# An antibody Fv against a peptidase S74 domain-containing protein

The binder covers a surface built from two helical stretches and the loops beside them, on a peptidase S74 domain-containing protein from Actinomycetes. The surface mixes small hydrophobic side chains, charged groups and exposed backbone.

Target sequence: MEPVTPAPASPSAPPPVSGGAEGEPVDGHRVLDAVAALPISTWRYQWEPEGVRHLGPMAQDWQSVIGLGADGRTIPTVDAIGVLLTSVQALERRVRELEGRLGRLTGVPGPPGPGG

Starting heavy and light chains: VH: QVQLVQSGAEVKKPGASVKVSCKASGYTFKYSVISWVRQAPGQGIEWMGWIKPIVGIANYAQKVQGRVTMTTDRSTSTAYMDLRSLRSDDTAVYYCARTPIPTRRRPLDEGAMDVWGQGTTVTVSS VL: DVVMTQSPLSLPVTLGQPASISCRSSQSVVNSGGDNTLNWFQQRPGQSPRRLIYKASNRASGVPDRFSGSGSGTDFTLKISRVEAEDVGFYYCMQTLGNTPTFGGGTKVEIK

Modelled complex:
Amino acid sequence: MEPVTPAPASPSAPPPVSGGAEGEPVDGHRVLDAVAALPISTWRYQWEPEGVRHLGPMAQDWQSVIGLGADGRTIPTVDAIGVLLTSVQALERRVRELEGRLGRLTGVPGPPGPGG
Amino acid sequence: QVQLVQSGAEVKKPGASVKVSCKASGYTFKYSVISWVRQAPGQGIEWMGWIKPIVGIANYAQKVQGRVTMTTDRSTSTAYMDLRSLRSDDTAVYYCARTPIPTRRRPLDEGAMDVWGQGTTVTVSS
Amino acid sequence: DVVMTQSPLSLPVTLGQPASISCRSSQSVVNSGGDNTLNWFQQRPGQSPRRLIYKASNRASGVPDRFSGSGSGTDFTLKISRVEAEDVGFYYCMQTLGNTPTFGGGTKVEIK
Repeated sequence: MEPVTPAPASPSAPPPVSGGAEGEPVDGHRVLDAVAALPISTWRYQWEPEGVRHLGPMAQDWQSVIGLGADGRTIPTVDAIGVLLTSVQALERRVRELEGRLGRLTGVPGPPGPGG
Repeated sequence: QVQLVQSGAEVKKPGASVKVSCKASGYTFKYSVISWVRQAPGQGIEWMGWIKPIVGIANYAQKVQGRVTMTTDRSTSTAYMDLRSLRSDDTAVYYCARTPIPTRRRPLDEGAMDVWGQGTTVTVSS
Repeated sequence: DVVMTQSPLSLPVTLGQPASISCRSSQSVVNSGGDNTLNWFQQRPGQSPRRLIYKASNRASGVPDRFSGSGSGTDFTLKISRVEAEDVGFYYCMQTLGNTPTFGGGTKVEIK
């Protein structure tokens, strides 16, 4: 019976919780698709004065469509920003693709750069 | 008609994996959440996770975290649940169920798990 | 996680008589829109679950009107006004306020 030396513990990444596993790649095309489907309105919380208005998705709709966060009462700001950044990146890729297709139709080379 | 049709019964040995399919028809697949639950013999219903085809995000129950992967194929309107490192206490009937999501065209919220698959019996025995 | 507690666990009833099943959550299940995110399911012997009630009190399509749901916040009730033979089986409540849905433990309804 030989002793076993345990391997040293690896440093752990900062502790994300739940949802996609730690460090999973994100399909920006799908995120953008979800954002396009998300209902947007003006609204207020029941405890807020009648003059208060917010613009955006209701938390329950965010929960149903996106699902990031703990429940259908709040939308975490960090996740909302992440979804927006991912959507901007997906839109930029779509614009570059469309510019390339337009170049092929007009005889001007598309990305990457002129020349042809 | 809205329908969820699951793959057939499976008999597995401990340590193996099982992949259950759930094919949807009669609605636009990406506009729903697919949930997976299981029911051990004589027991209640235990939620295992959900996947949202529109955004591609999944969430798993802590008890099965690390052993389960849920995926979808939007081109075939099919959801999959892959459970690995099977144990005898994984013996259960596995169900998929859908929840429609609100959209800009259909903002109504009509609750959760309105349509269920027929169930897939997975038996894990030595 | 939100814990859902059902009572009774077993409910023997006489045909034609009313039945009542209670479900209590460990915290309010009301979402930011003011809706109770509470569903009721029926599972007949040997069958898949079938949804009866959503948002605490809305009857799903095709569900007989002898089934009704009530309650808000943390306390919910499913009622069957007159039990029929086909109502035998298990009944489950489920909340979806959290990103981790949770079911109650179930109530067995049987004819005595």

Numbering runs sequentially along each chain. Binder residues are marked heavy or light, and all others belong to the target. Initially, the heavy chain lies across the R30 to A37 helix and reaches S64 and V65 on the other helix, while the light chain meets Q60, Q63 and the loop from G67 to R73.

All structures and binding outcomes here are computational estimates, and none has been measured. Each variant is built on, and compared with, the best design so far, called the template.

## The loops around S64 and R73

The first variant swaps heavy K to R at position 52 and P to G at position 53, with light G to Y at position 34 and G to R at position 98. It ranks better and becomes the template.

Heavy R52 keeps the lysine's hydrogen bond to the Q63 backbone, gives up the one to S64, and extends along S64, I66 and G67. Heavy G53 retains a backbone bond to R30, and heavy I54 adds one. Light Y34 rests against Q46 and bonds to its backbone, where glycine hardly reached, and light R98 forms a salt bridge with D71. Broader coverage may explain the gain, but no single swap can claim it.

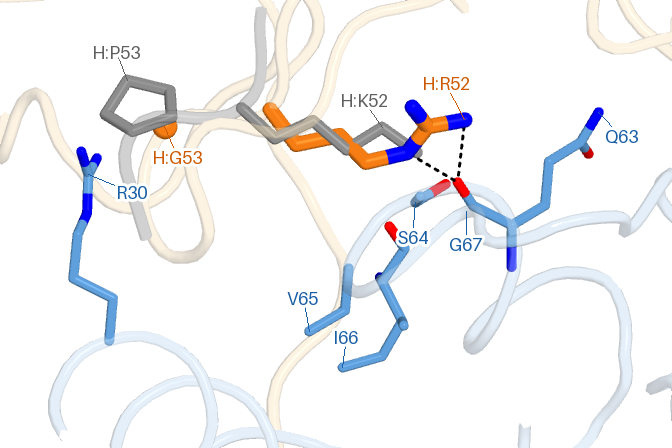
Heavy K to R at position 52 and P to G at position 53 beside R30 and Q63 to G67, with old side chains gray, new ones orange and target residues blue. Each close-up shows one of several predicted models, with close polar atoms joined by dashes; a bond that most other predictions lack is treated as absent in the text.

Next come heavy V to L at position 33 and I to V at position 101, plus light S to G at position 28 and N to M at position 31. The predicted effect is strongly negative. Heavy L33 only grazes S64, and the shorter heavy V101 loses V65. Light G28 has no hydroxyl to offer R73, and light M31 leaves the asparagine's place against Q60 and G72. Both chains seem to fit less closely.

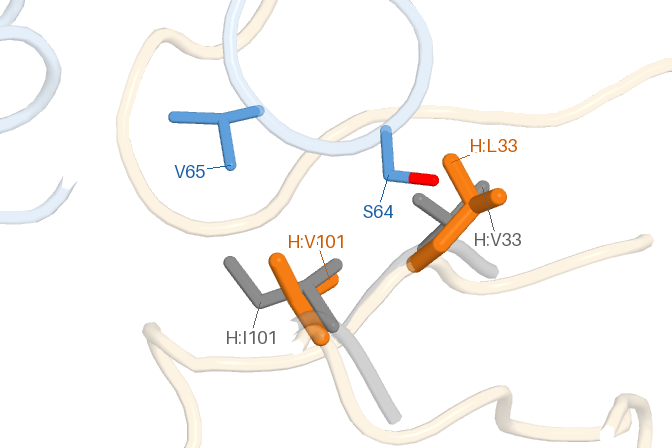
Heavy I to V at position 101 and V to L at position 33, with S64 and V65.

Swapping heavy P to S at position 102 and light S to H at position 32 is predicted to boost binding, and both enter the template. Light H32 gives up the serine's hydrogen bond to Q60 but keeps the backbone links to A59 and G72, and its ring settles among W43, Y45, M58, A59 and R73. Heavy S102 makes only glancing contacts where proline leaned on D61. Filling that partly aromatic pocket is the likelier source of the gain, though the swaps are not tested separately.

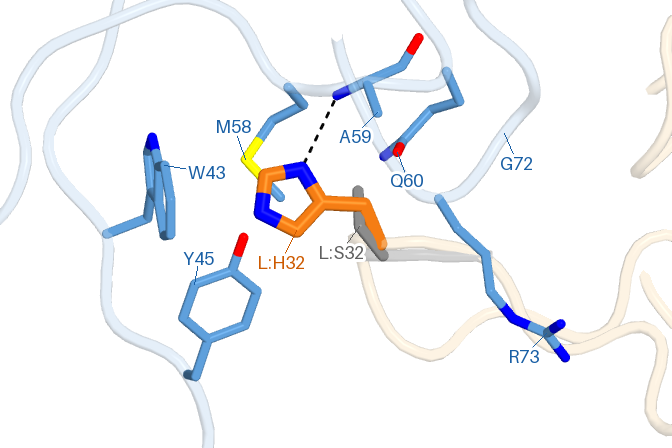
Light S to H at position 32, among W43, Y45, M58, A59, G72 and R73.

## The light chain along G72 and its neighbors

A variant combines heavy Y to H at position 31, G to N at position 56 and I to L at position 101 with light L to A at position 97. It ranks far worse, and no reliable binding arrangement emerges. In the template, heavy Y31 and heavy G56 are peripheral, heavy I101 touches S64, and light L97 lies against G72 and R73. Alanine would cover less of that loop, which is one possible cause.

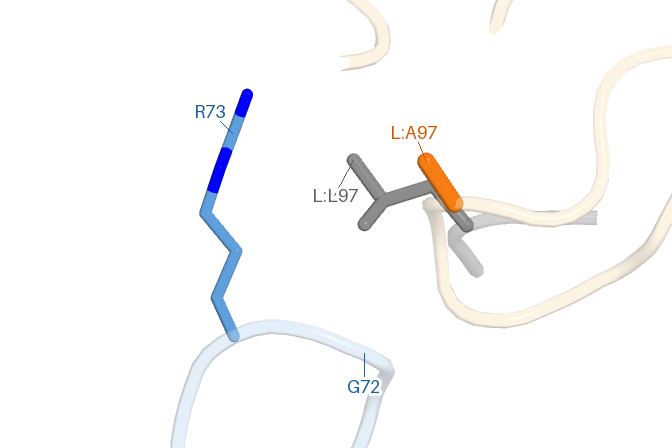
Light L to A at position 97 near G72 and R73, with the variant laid onto the template's pose.

Light H to Y at position 32, together with light N to K at position 99, is predicted to be highly deleterious. The tyrosine still touches Y45 and R73 but loses W43, M58, A59 and G72, suggesting that the larger ring cannot sit as histidine does. Light K99 loses the asparagine's hydrogen bonds to Q63 and the A70 backbone, and forms no salt bridge with nearby D71.

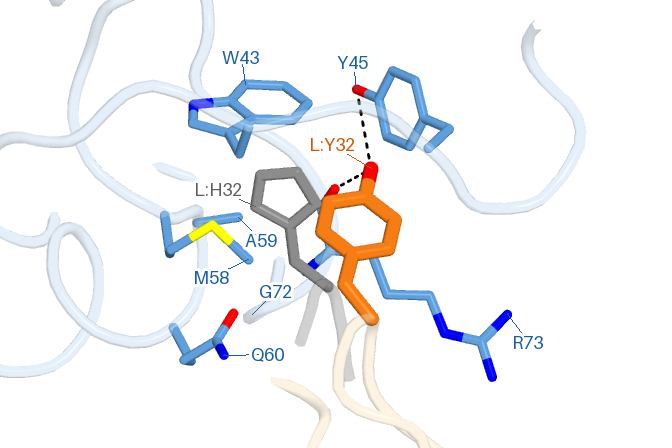
Light H to Y at position 32, with W43, Y45, M58, A59, G72 and R73.

## CDR-H2 between the two helices

Heavy R to S at position 52 and R to K at position 104 arrive with light L to Q at position 97 and N to Q at position 99. The combination is predicted to destabilize the complex severely, leaving its geometry uncertain. Serine is too short to follow heavy R52 along Q63 to G67, and the glutamines could disturb the light chain's fit against A70, G72 and R73. Heavy R104 bonds to A37 through its backbone, which lysine could also do.

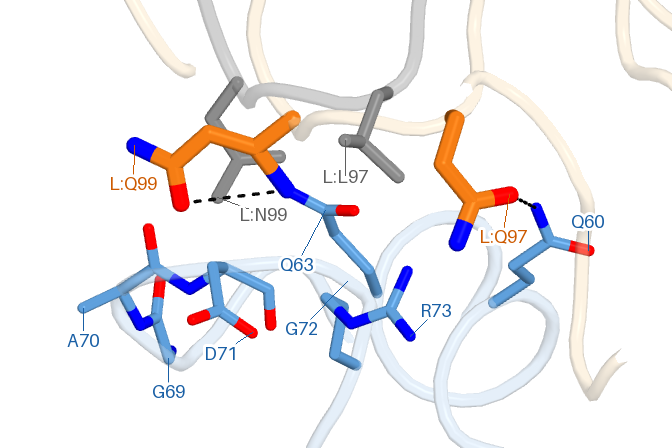
Light N to Q at position 99 and L to Q at position 97, near Q63 and G69 to R73.

With heavy R to L at position 52 and I to P at position 54, the design ranks much worse. It cannot be placed on the target with confidence, so any explanation rests on the template. Leucine cannot supply the arginine's side-chain hydrogen bonding. Proline lacks a backbone NH and could reshape the loop where heavy I54 bonds to R30 and covers D33 and A34.

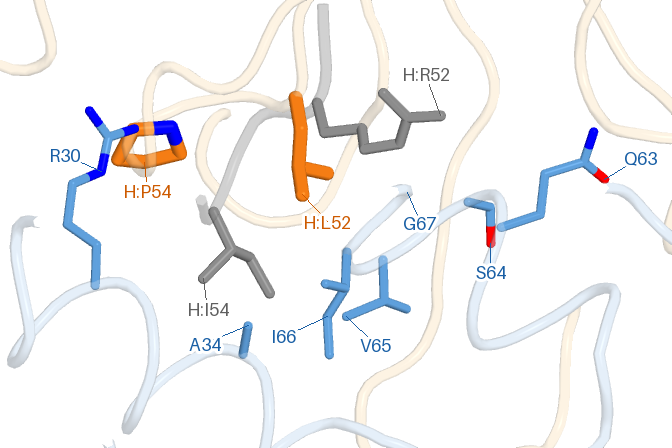
Heavy R to L at position 52 and I to P at position 54, overlaid on the template's pose near R30, A34 and Q63 to G67.

Pairing heavy R to N at position 52 with heavy G to K at position 56 is predicted to diminish binding sharply. Again there is no trustworthy pose. Asparagine is polar but lacks the arginine's reach, while lysine brings positive charge to a position that skims R30. Either could be responsible.

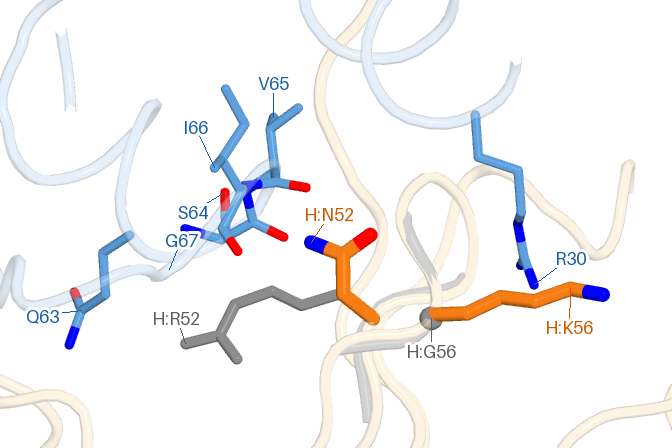
Heavy R to N at position 52 and G to K at position 56, overlaid on the template's pose near R30 and Q63 to G67.

For heavy I to E at position 54 with light G to N at position 33, the predicted effect is large and negative, and the binder's placement is unresolved. Glutamate would put a negative charge where isoleucine lies against A34 and the acidic D33. Light G33 bonds to Q60 through its backbone, and a side chain might disrupt that turn.

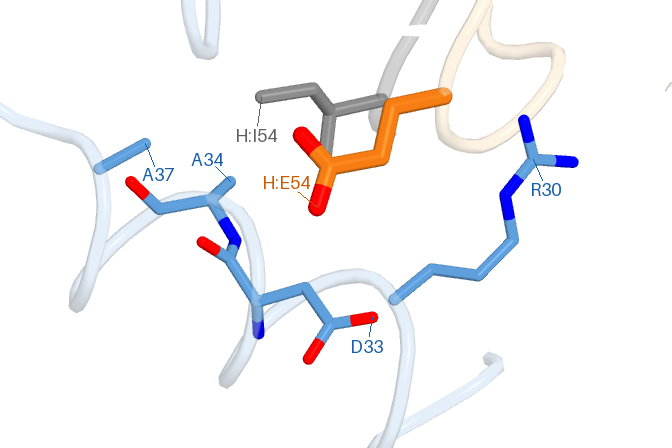
Heavy I to E at position 54, overlaid on the template's pose beside R30, D33, A34 and A37.

## Both chains around Q63

The next variant swaps light T to S at position 96 and R to G at position 98. It is predicted to be beneficial and becomes the template.

Light R98 was bridging to D71 but also sat near the like-charged R73. Restoring glycine removes both interactions and recovers a backbone bond to Q63. Light S96, like the threonine, only brushes Q63. Elsewhere, heavy V55 gains contact with A34 and light N31 bonds to Q46, while light L97 and light Y34 lose hydrogen bonds. Relief of repulsion may contribute, and the earlier gain may have owed little to that salt bridge.

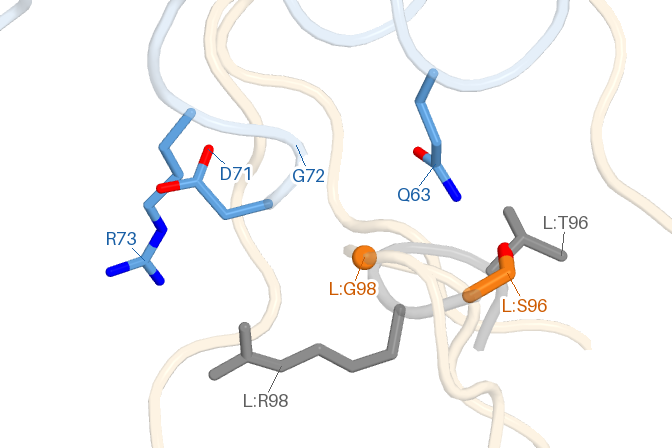
Light R to G at position 98 and T to S at position 96, with Q63, D71, G72 and R73.

Heavy R to M at position 52 plus heavy G to V at position 53 ranks far worse, without a dependable model of the complex. Methionine is long but cannot replace the arginine's bond to the Q63 backbone, and branched valine may crowd the approach to R30. Each replacement of heavy R52 has fared badly, though always alongside other swaps.

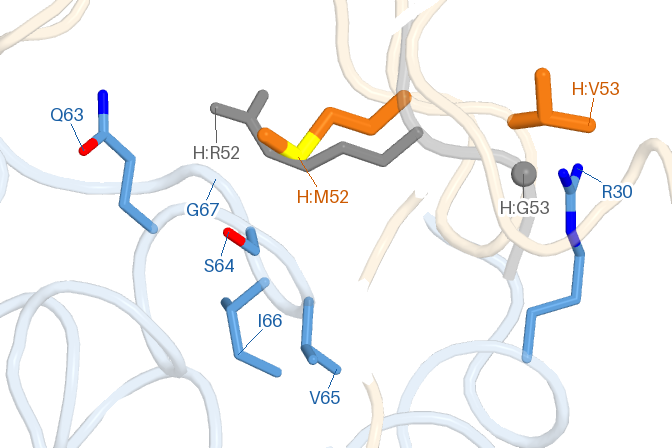
Heavy R to M at position 52 and G to V at position 53, near R30 and Q63 to G67.

## CDR-H3 at A37 and CDR-L1 from Q46 to R73

Heavy R to K at position 104 is combined with light S to N at position 28, G to P at position 33 and Y to S at position 34. Together they are predicted to diminish binding greatly. Heavy K104 keeps the backbone link to A37 but loses the arginine's bond to A36. Light N28 no longer bonds to R73, light P33 loses Q60, and light S34 falls short of Q46. So much of CDR-L1 lets go that the lysine's share is unclear.

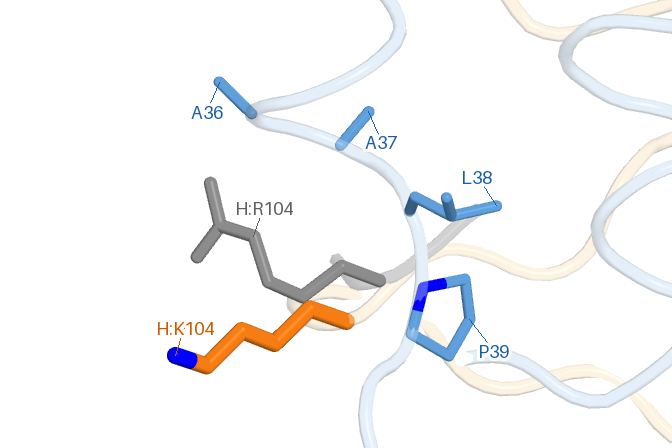
Heavy R to K at position 104, beside A36 to P39.

Another variant carries heavy V to Q at position 33 and R to K at position 104, with light N to I at position 31 and G to A at position 33. It ranks much worse and yields no convincing pose. Glutamine is longer and more polar than the valine touching S64, and lysine may again miss A36. The light swaps add branching or bulk to a loop whose backbone bonds to Q46 and Q60, possibly distorting it.

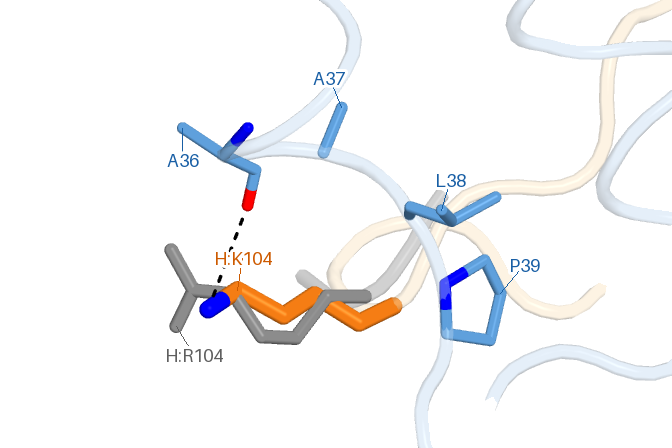
Heavy R to K at position 104 in this variant, with A36, A37, L38 and P39.

Swapping heavy W to L at position 50 and light S to D at position 28 is predicted to be neutral, so the template stays. Leucine loses the tryptophan's contact with Q63, while aspartate replaces the serine's hydrogen bonds to R73 with a salt bridge. Both swaps may be harmless, or a gain may offset a loss.

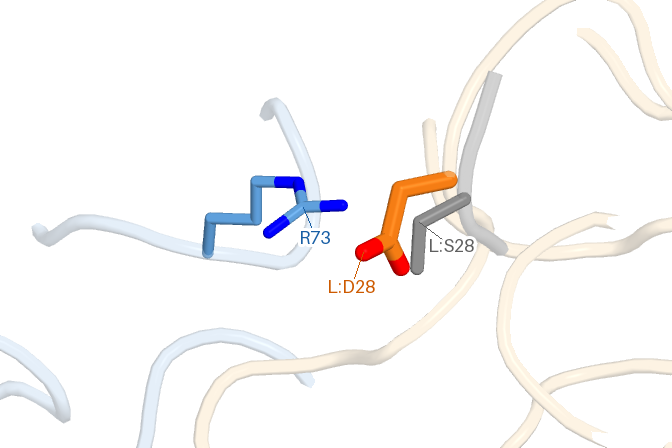
Light S to D at position 28, next to R73.

Light H to S at position 32 with light Y to G at position 34 is predicted to be strongly deleterious. Both restore starting residues. Serine regains its bond to Q60 but leaves W43, M58 and A59, and glycine loses Q46. Light N31 and light G33 also lose their backbone bonds, suggesting that one or both rings help seat the whole loop.

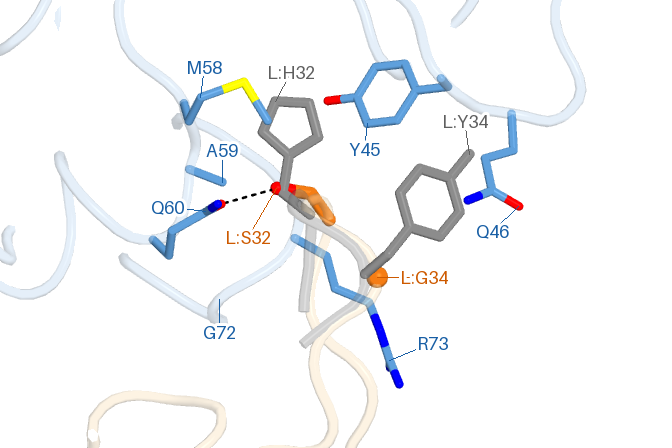
Light H to S at position 32 and Y to G at position 34, with Q46, M58, A59, Q60 and R73.

## The D33 helix and the A70 loop

Heavy K to T at position 30 and V to A at position 55 are predicted to destabilize the complex markedly, with no well-defined placement. Threonine cannot keep the lysine's salt bridge to D33, and alanine would fill less of the hydrophobic patch formed by V31, A34 and I66. Either loss could loosen the heavy chain.

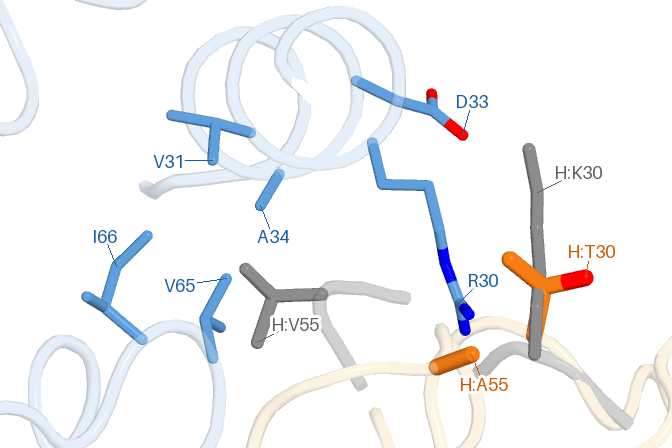
Heavy V to A at position 55 and K to T at position 30, overlaid on the template's pose near V31, D33, A34 and I66.

Light G to T at position 33 with light N to V at position 99 ranks far worse. The threonine touches M58 and bonds to Q60, but valine, now against D71, cannot make the asparagine's bonds to the G67 and A70 backbone. Heavy V55 also slips off V31 and A34, hinting at a wider shift.

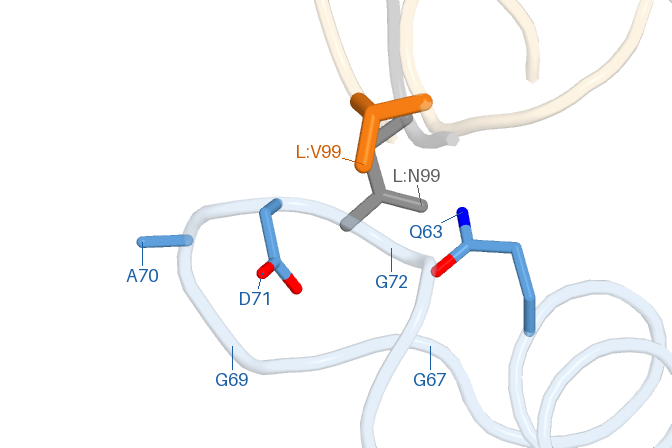
Light N to V at position 99, with G67, A70 and D71.

## The whole interface

The best design is the template that emerged from the swaps at light positions 96 and 98. It ranks far better than the start and has a confidently predicted interface. It carries heavy R52, heavy G53 and heavy S102, with light H32, light Y34 and light S96.

Final sequences: VH: QVQLVQSGAEVKKPGASVKVSCKASGYTFKYSVISWVRQAPGQGIEWMGWIRGIVGIANYAQKVQGRVTMTTDRSTSTAYMDLRSLRSDDTAVYYCARTPISTRRRPLDEGAMDVWGQGTTVTVSS VL: DVVMTQSPLSLPVTLGQPASISCRSSQSVVNHGYDNTLNWFQQRPGQSPRRLIYKASNRASGVPDRFSGSGSGTDFTLKISRVEAEDVGFYYCMQSLGNTPTFGGGTKVEIK

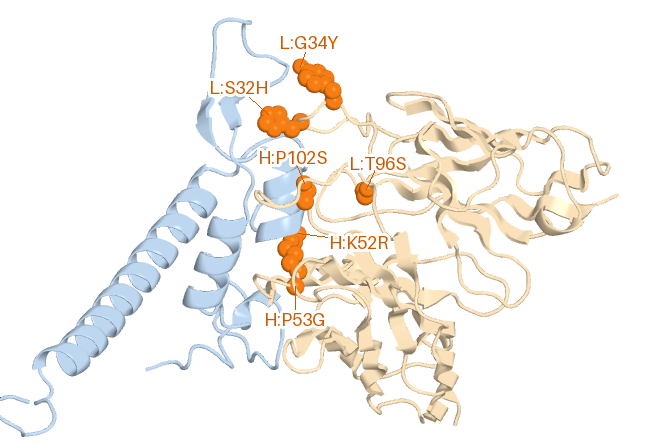
The final complex, with the target pale blue, the binder pale orange and side chains that differ from the start as orange spheres.

Because the swaps came in groups, preferences at single positions remain inferences. On the heavy chain, the predictions favor a long, hydrogen-bonding arginine at position 52 along Q63 to G67, glycine at 53, hydrophobic side chains at 54 and 55 over A34 and V31, and a positive charge at 30 facing D33. They also support keeping heavy V33 and heavy I101 against S64, and heavy R104 beside A36 and A37.

On the light chain, they favor histidine at 32 in the pocket by W43 and M58, tyrosine at 34 against Q46, and glycine at 33 and 98 for close backbone contacts. Leucine at 97 covers G72 and R73, asparagine at 99 bonds to the backbone near A70, and serine or possibly aspartate at 28 engages R73.

The predictions argue against replacing heavy R52, placing an acid near D33 or extra positive charge near R73, enlarging light H32, and trading away side chains that bond to the target's exposed backbone.